# Mutating a minibinder against a DUF1330 protein

The target was a DUF1330 domain-containing protein from a Betaproteobacteria bacterium.

Target sequence: MGICIMNGLEISAEQIEQLRLLPDSGPVIMANFCKYRELSADGAGTGRDAYRRYSSCVISLLKERGGNILWAGNAEAVALGLPEDGDWDFIVLVQYPNRAAFIDMMTSPEYEECNVHRLNGLERHTIIAVEEQFSRFN

Starting binder: SGQTPEEKAAVAAQQADVERTLAEYEASGGKKNKELQKKLYDMLQYLMFAMEDDKNDLVKEYNRRIN

The predicted pose of the binder on its target:
């Protein structure tokens, strides 16, 4: 039985199963789209402050599993398209050696400790698993 | 206002390590030194997440010097 995620911020059992069922084709890029809360959900500061604590916590976990950040940037404006589709603050592309490495991190006890800060800091967070077709990042 | 004194000290130490390693990298052939280049990219990923937004130009400059 999958757990229903009411606010869309937590990975569901169905999403984990979907990632496990895809054919293993080597490295995956997780394209992260992040929208900060104005104030952190725990009231301790801004959403961005909480997100910084999350990202500072999680980077060692992803590195331990062979993860690497390929690209990161602050969203400036929606240059084309519906404004609501592009209403994000921060975009980061993270490569993992395979989807299993991502799942292992997301289901680890250490991640649960970092994840408190993510839930405090982000109003919305979407991760799209992407198979790389072309890159000039080296 | 967003970081504790301990967090600020840790960020300053990370930044100092990046500066020292960049100087070594540039003196040892720059991007021909792939081992230091990889080390610097890893160090910069940690620093990018730790720094406050008003330091974005600094992170961009470090990235330029590595590339």
């Amino acid at each position: 039985m999958g757990i229903c995620i009411m606010n869309g911020l937590e990975i569901s059992a169905e999403q984990i199963e979907q990632l496990r069922l895809l054919p293993d084709s080597g490295p995956v890029i997780m394209a992260n789209f992040c929208k900060y809360r104005e104030l952190s959900a725990d009231g301790a500061g801004t959403g961005r402050d909480a997100y910084r604590r999350y990202s500072s916590c999680v980077i060692s976990l992803l590195k331990e599993r062979g993860g690497n950040i390929l690209w990161a940037g602050n969203a400036e404006a929606v240059a084309l398209g519906l404004p609501e589709d592009g209403d994000w603050d921060f975009i980061v592309l993270v490569q993992y050696p395979n989807r299993a490495a991502f799942i292992d991190m997301m289901t680890s006890p250490e991640y649960e400790e970092c994840n408190v800060h993510r839930l405090n800091g982000l109003e919305r967070h979407t991760i799209i698993a992407v198979e790389e077709q072309f890159s000039r990042f080296n | 206002s967003g970081q504790t004194p301990e967090e600020k000290a840790a960020v300053a130490a990370q930044q100092a390590d990046v500066e020292r390693t960049l100087a070594e990298y540039e003196a040892s052939g720059g991007k021909k030194n792939k081992e230091l280049q990889k080390k610097l990219y890893d160090m910069l990923q940690y620093l990018m997440f730790a720094m406050e937004d008003d330091k974005n130009d600094l992170v961009k400059e470090y990235n330029r010097r590595i590339n």

All structures and changes in binding described here were computed, not measured.

## Trial 1: G2K and E7D

The binder's Gly2 made a backbone hydrogen bond to target Arg53, and Glu7, in the first helix, formed a salt bridge with the same arginine. With G2K and E7D, predicted affinity decreased. Neither new residue kept a steady contact. Aspartate may have been too short, and lysine unwelcome near arginine.

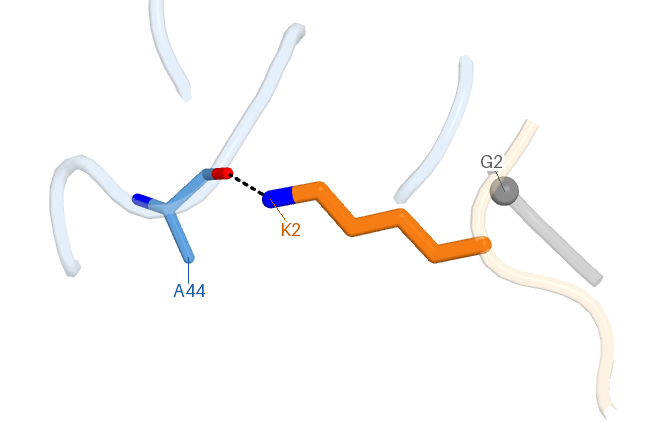
G2K near target Ala44, with the old side chain gray, the new one orange and target residues blue. In every panel, a dashed line is a polar contact in that particular model; the text counts only contacts that most of the models share.

## Trial 2: Q3L and F49I

The binder's Gln3 lay against target Arg52. Phe49, in the second helix, contacted the target's Ser55, Ile59, Ile69 and Phe90, and its backbone hydrogen-bonded to Ser56. Q3L with F49I left predicted affinity essentially unchanged, and neither was kept. Leu3 only brushed Arg52 and Arg53, while Ile49 met Ser55, Ser56 and Ile59, suggesting that a ring was dispensable.

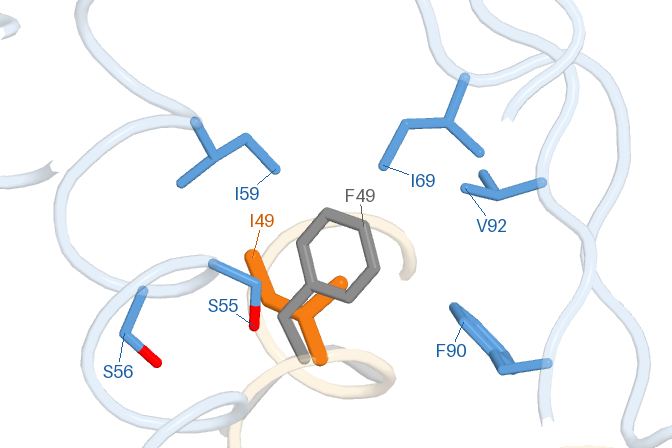
F49I among target Ser55, Ser56, Ile59, Ile69 and Phe90.

## Trial 3: F49L

F49L alone replaced the same ring in that largely hydrophobic patch. The calculation favored it, making this the best design so far. Leu49 retained the target's Ser55, Ile59 and Ile69 but lost Phe90 and the hydrogen bond, so contacts alone did not explain the gain.

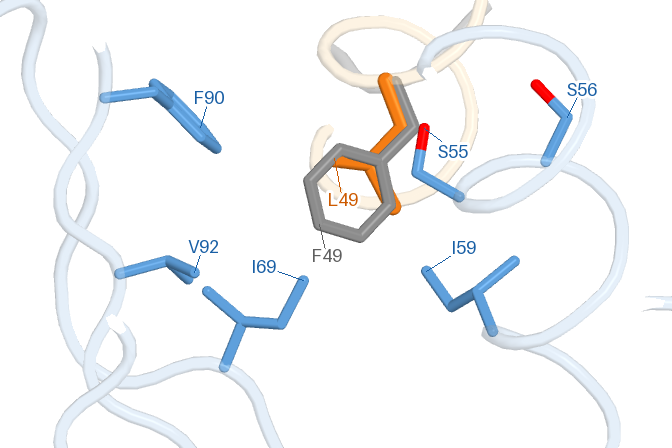
F49L among target Ser55, Ile59, Ile69 and Phe90.

## Trial 4: Q3H and E52M

The binder's Gln3 now only grazed target Arg52 and Arg53, while its loop residue Glu52 rested on Arg52. Q3H and E52M brought a predicted gain, and both were carried forward.

His3 settled against Arg52, and Met52 reached the target's Tyr51, Arg52 and Phe90, plausibly because a flexible nonpolar chain suits aromatic neighbors. The binder's Glu7 and Asp54 gained salt bridges to Arg52 and Arg48 respectively, although Met51 and Asp53 each lost a contact. Neither mutation could be credited alone.

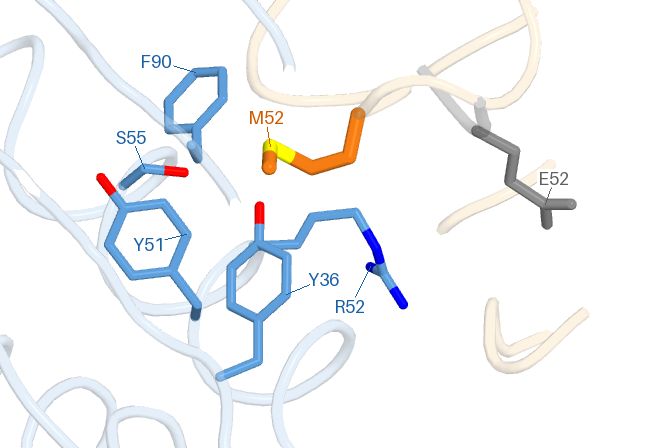
E52M beside target Tyr51, Arg52 and Phe90.

## Trial 5: E7D and L49V

E7D and L49V shortened two binder residues: Glu7, paired with target Arg52 and Arg53, and Leu49, touching Ser55, Ile59 and Ile69. Predicted affinity decreased sharply. Asp7 lost both salt bridges, Val49 missed Ile69, and Gly2 lost its bond to Arg53. Insufficient reach at either position could have been responsible.

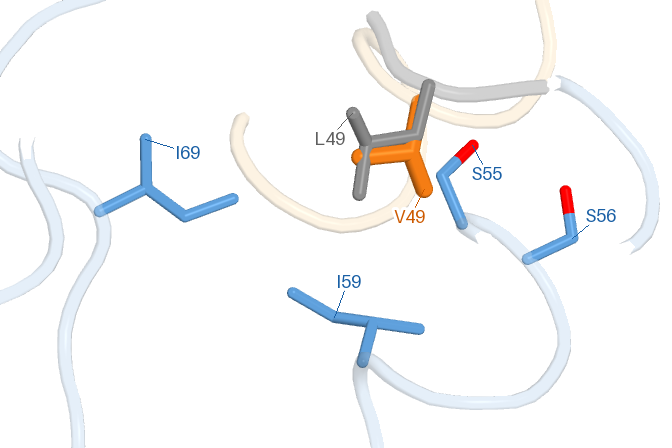
L49V beside target Ser55, Ile59 and Ile69.

## Trial 6: L49F

L49F restored the original ring where the binder's Leu49 met target Ser55, Ile59 and Ile69. The two designs were about level by the score, so leucine stayed. Phe49 recovered its Phe90 contact and Ser56 hydrogen bond. Leucine's earlier advantage apparently depended on the surrounding sequence.

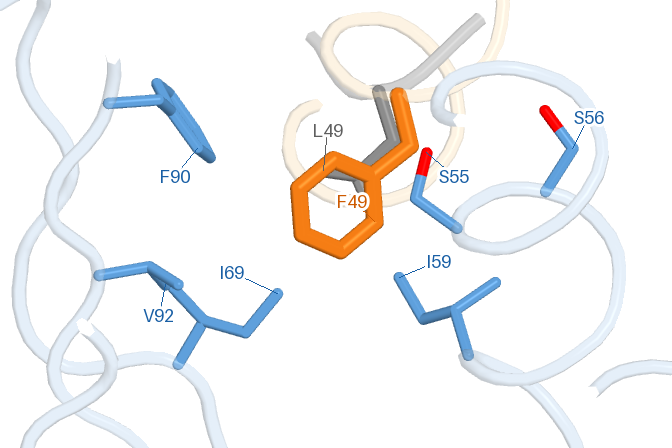
L49F among target Ser56, Ile59, Ile69 and Phe90.

## Trial 7: E7L and L49V

E7L removed the binder charge facing target Arg52 and Arg53, while L49V trimmed the side chain reaching Ile69. The result was a large predicted loss. Leu7 found no lasting partner, Val49 again fell short of Ile69, and Gly2's hydrogen bond disappeared. With position 7 also changed again, valine's own cost remained unclear.

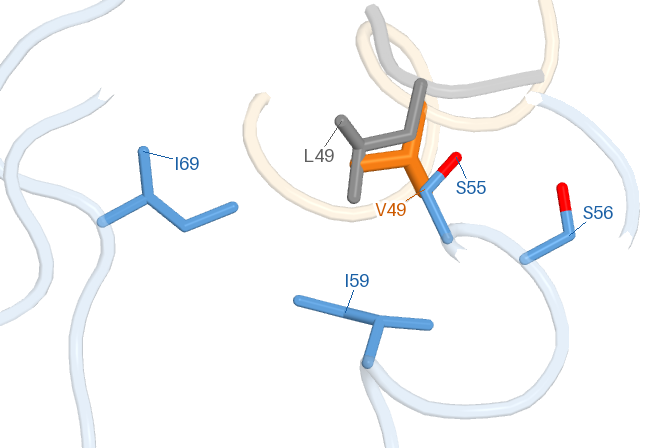
L49V near target Ser55, Ile59 and Ile69.

## Trial 8: Y46W and A50S

In the binder's second helix, Tyr46 lay against target Ile59 and Lys63, and Ala50 skimmed Arg52 and Ser56. Y46W with A50S was strongly disfavored by the calculation. Trp46 contacted Ser56 and Ile59 but no longer Lys63, while Ser50 remained peripheral. The larger ring may have fitted poorly, though serine could also have weakened the helix.

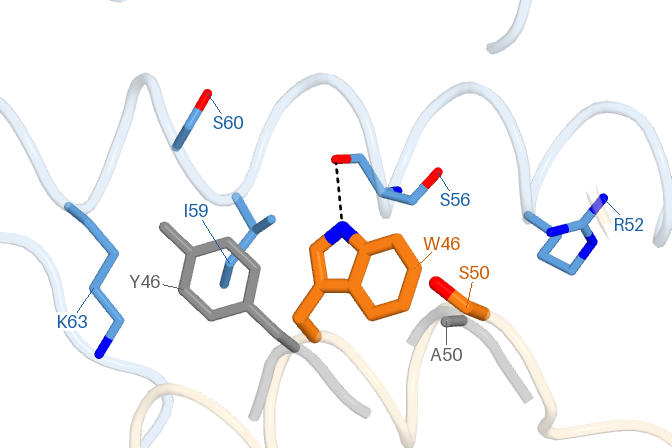
Y46W and A50S facing target Arg52, Ser56, Ile59 and Lys63.

## Trial 9: D42E and Q45L

The binder's Asp42 formed a salt bridge with target Lys63. Gln45, a helical turn away, hydrogen-bonded to Lys63, Asn68 and the backbone of Ile69, which it also leaned against. After D42E and Q45L, predicted affinity decreased.

Glu42 preserved the bridge, but Leu45 kept only the packing, so losing the amide's hydrogen bonds was the likelier cause. The binder's Met48 also lost target Ala72, and Leu49 lost Ser55.

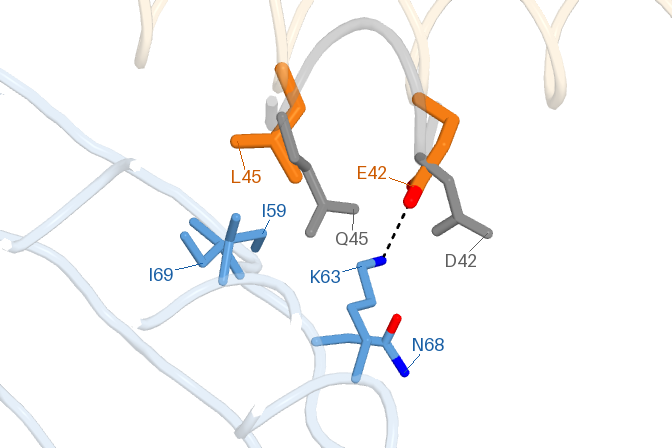
D42E and Q45L beside target Lys63, Asn68 and Ile69.

## Trial 10: Y46F and D53I

Y46F removed the hydroxyl from the binder ring lying on target Ile59 and Lys63. D53I replaced a loop aspartate that lightly touched Arg48 and Asn74. This pair was superior by the score and became the best design so far. Both positions kept the same partners, leaving the gain unexplained by contacts. Shedding polar groups without strong partners may have helped.

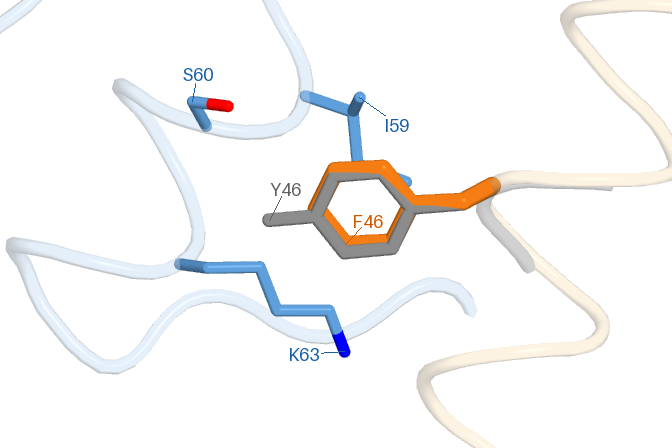
Y46F beside target Ile59, Ser60 and Lys63.

## Trial 11: L49G and D54V

The binder's Leu49 covered target Ser55, Ile59 and Ile69, and Asp54 paired with Arg48. L49G with D54V produced a steep predicted loss, and the binder could not be placed reliably. Glycine offers no side chain for packing and valine no charge, so either could have mattered.

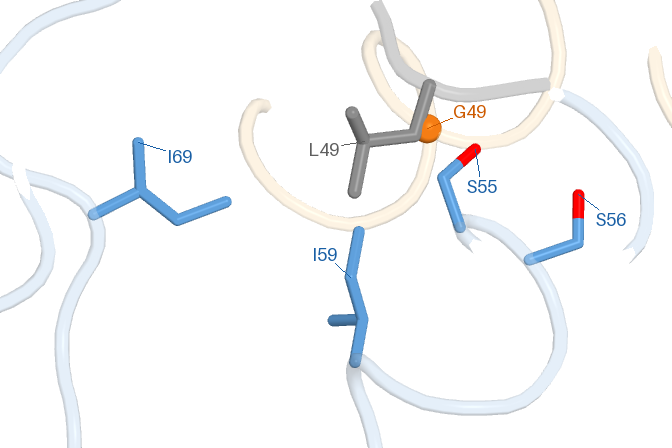
L49G near target Ser55, Ile59 and Ile69.

## Trial 12: D42Y and D54K

D42Y and D54K replaced the binder aspartates bridging to target Lys63 and Arg48 respectively. The calculation heavily disfavored the pair and gave no trustworthy binding geometry. Removing two acids, and putting a positive charge near an arginine, probably spoiled the match with this basic surface.

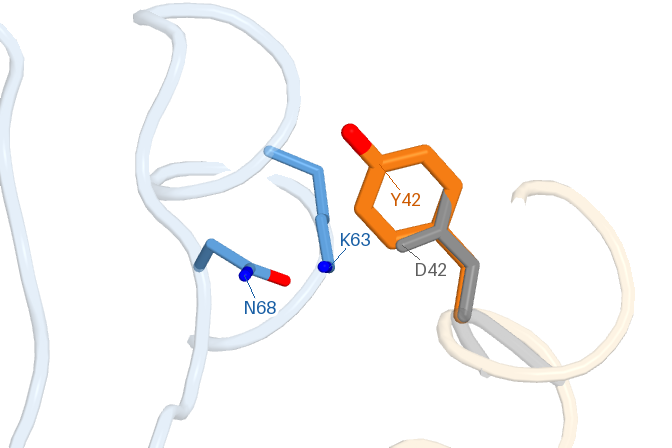
D42Y near target Lys63 and Asn68, overlaid on the earlier pose.

## Trial 13: L49K

L49K alone put a charge where the binder's leucine met target Ser55, Ile59 and Ile69. Predicted affinity decreased greatly, and the binding mode became uncertain. Burying lysine against isoleucines, without a compensating acid, was probably too costly.

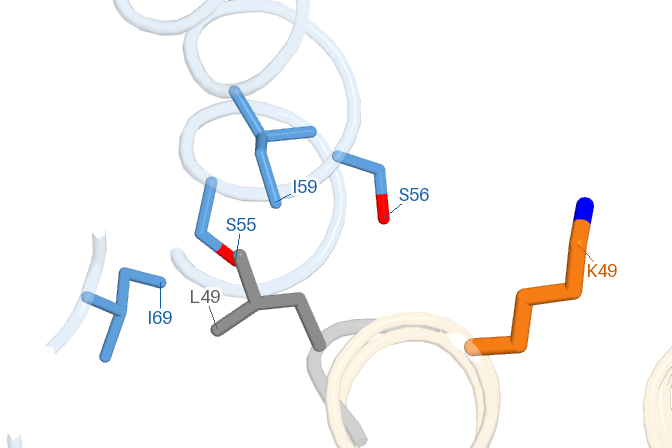
L49K near target Ser55, Ile59 and Ile69, overlaid on the earlier pose.

## Trial 14: G2F and M52I

The binder's Gly2 now made a backbone hydrogen bond to target Asp49. Met52 made one to Arg48 while nestling against Tyr51, Arg52 and Phe90. G2F with M52I was far inferior by the score, with no dependable model of the complex. Phenylalanine may have crowded the glycine's position, or branched isoleucine may have lacked methionine's reach.

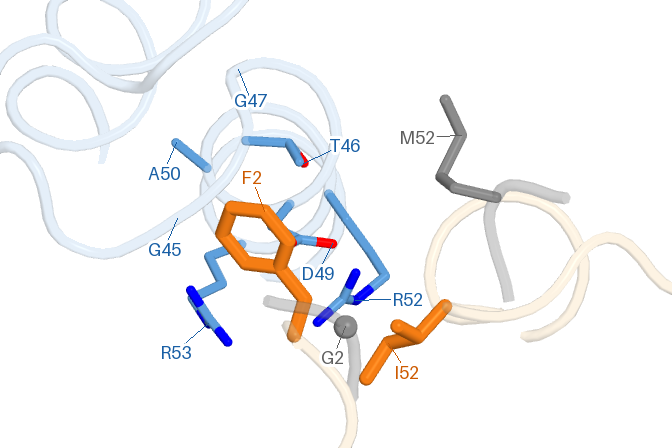
G2F and M52I near target Asp49, Arg52 and Arg53, overlaid on the earlier pose.

## Trial 15: L49F and K55A

The binder's Leu49 sat against target Ser55, Ile59 and Ile69, while its loop residue Lys55 only brushed Asn74. A large predicted loss followed L49F and K55A.

Phe49 added target Val58, Phe90 and a backbone hydrogen bond to Ser55, but Met52 lost Phe90, and Ala55 had no stable contact. The ring may have displaced methionine. However, L49F had been neutral in trial 6, so K55A or the mutations adopted since could have contributed.

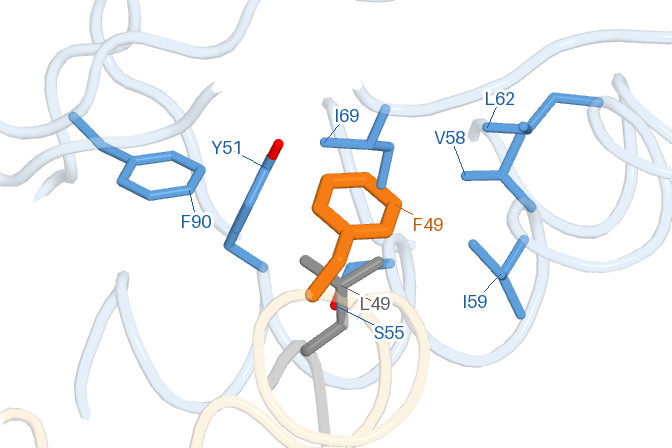
L49F among target Ser55, Val58, Ile59, Ile69 and Phe90.

## Trial 16: E7L

E7L alone removed the binder glutamate that paired with target Arg52 and Arg53. Predicted affinity decreased markedly, and no convincing bound arrangement emerged. Leucine cannot form salt bridges, so these likely helped anchor the first helix.

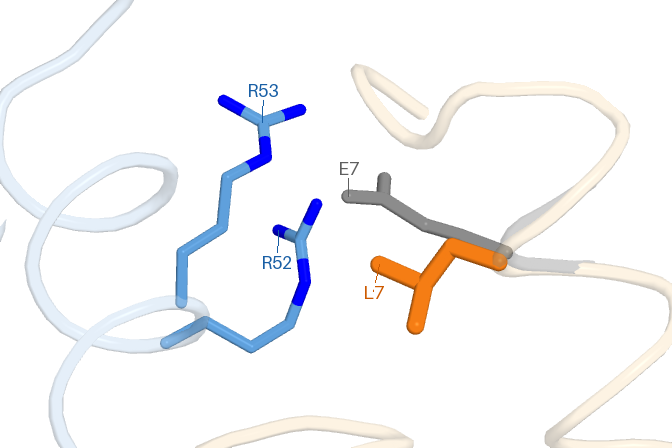
E7L near target Arg52 and Arg53, overlaid on the earlier pose.

## What this target wants from a binder

The best design overall came from trial 10 and carried Q3H, Y46F, F49L, E52M and D53I. It was far superior to the start by the score, with a confidently predicted interface.

Final binder: SGHTPEEKAAVAAQQADVERTLAEYEASGGKKNKELQKKLYDMLQFLMLAMMIDKNDLVKEYNRRIN

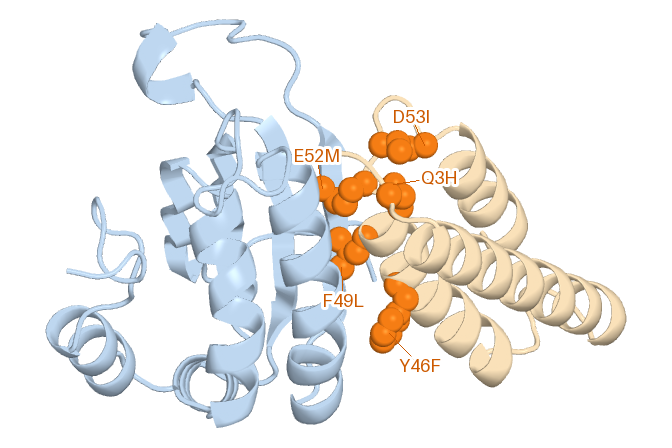
The final complex, with the target pale blue, the binder pale orange and side chains differing from the start as orange spheres.

The predictions favored a hydrophobic center on the binder: Leu49 against the target's two isoleucines, Ile59 and Ile69; Phe46 against Ile59 and Lys63; and flexible Met52 against Tyr51 and Phe90. Met48 added a contact with Ala72.

Around that center, they favored acids facing the target's basic residues: Glu7 for Arg52 and Arg53, Asp42 for Lys63, and Asp54 for Arg48. The best design also kept Gln45's amide for hydrogen bonding and a small Gly2, with His3 against target Arg52.

The clearest changes to avoid, each tested alone, were lysine at binder position 49 and leucine in place of Glu7. Designs with a shorter acid at 7, valine or glycine at 49, tryptophan at 46, leucine at 45 or isoleucine at 52 were also disfavored, though only in paired mutations. Extra contacts did not reliably bring a predicted gain: phenylalanine at 49 touched more of the target than leucine, yet never surpassed it.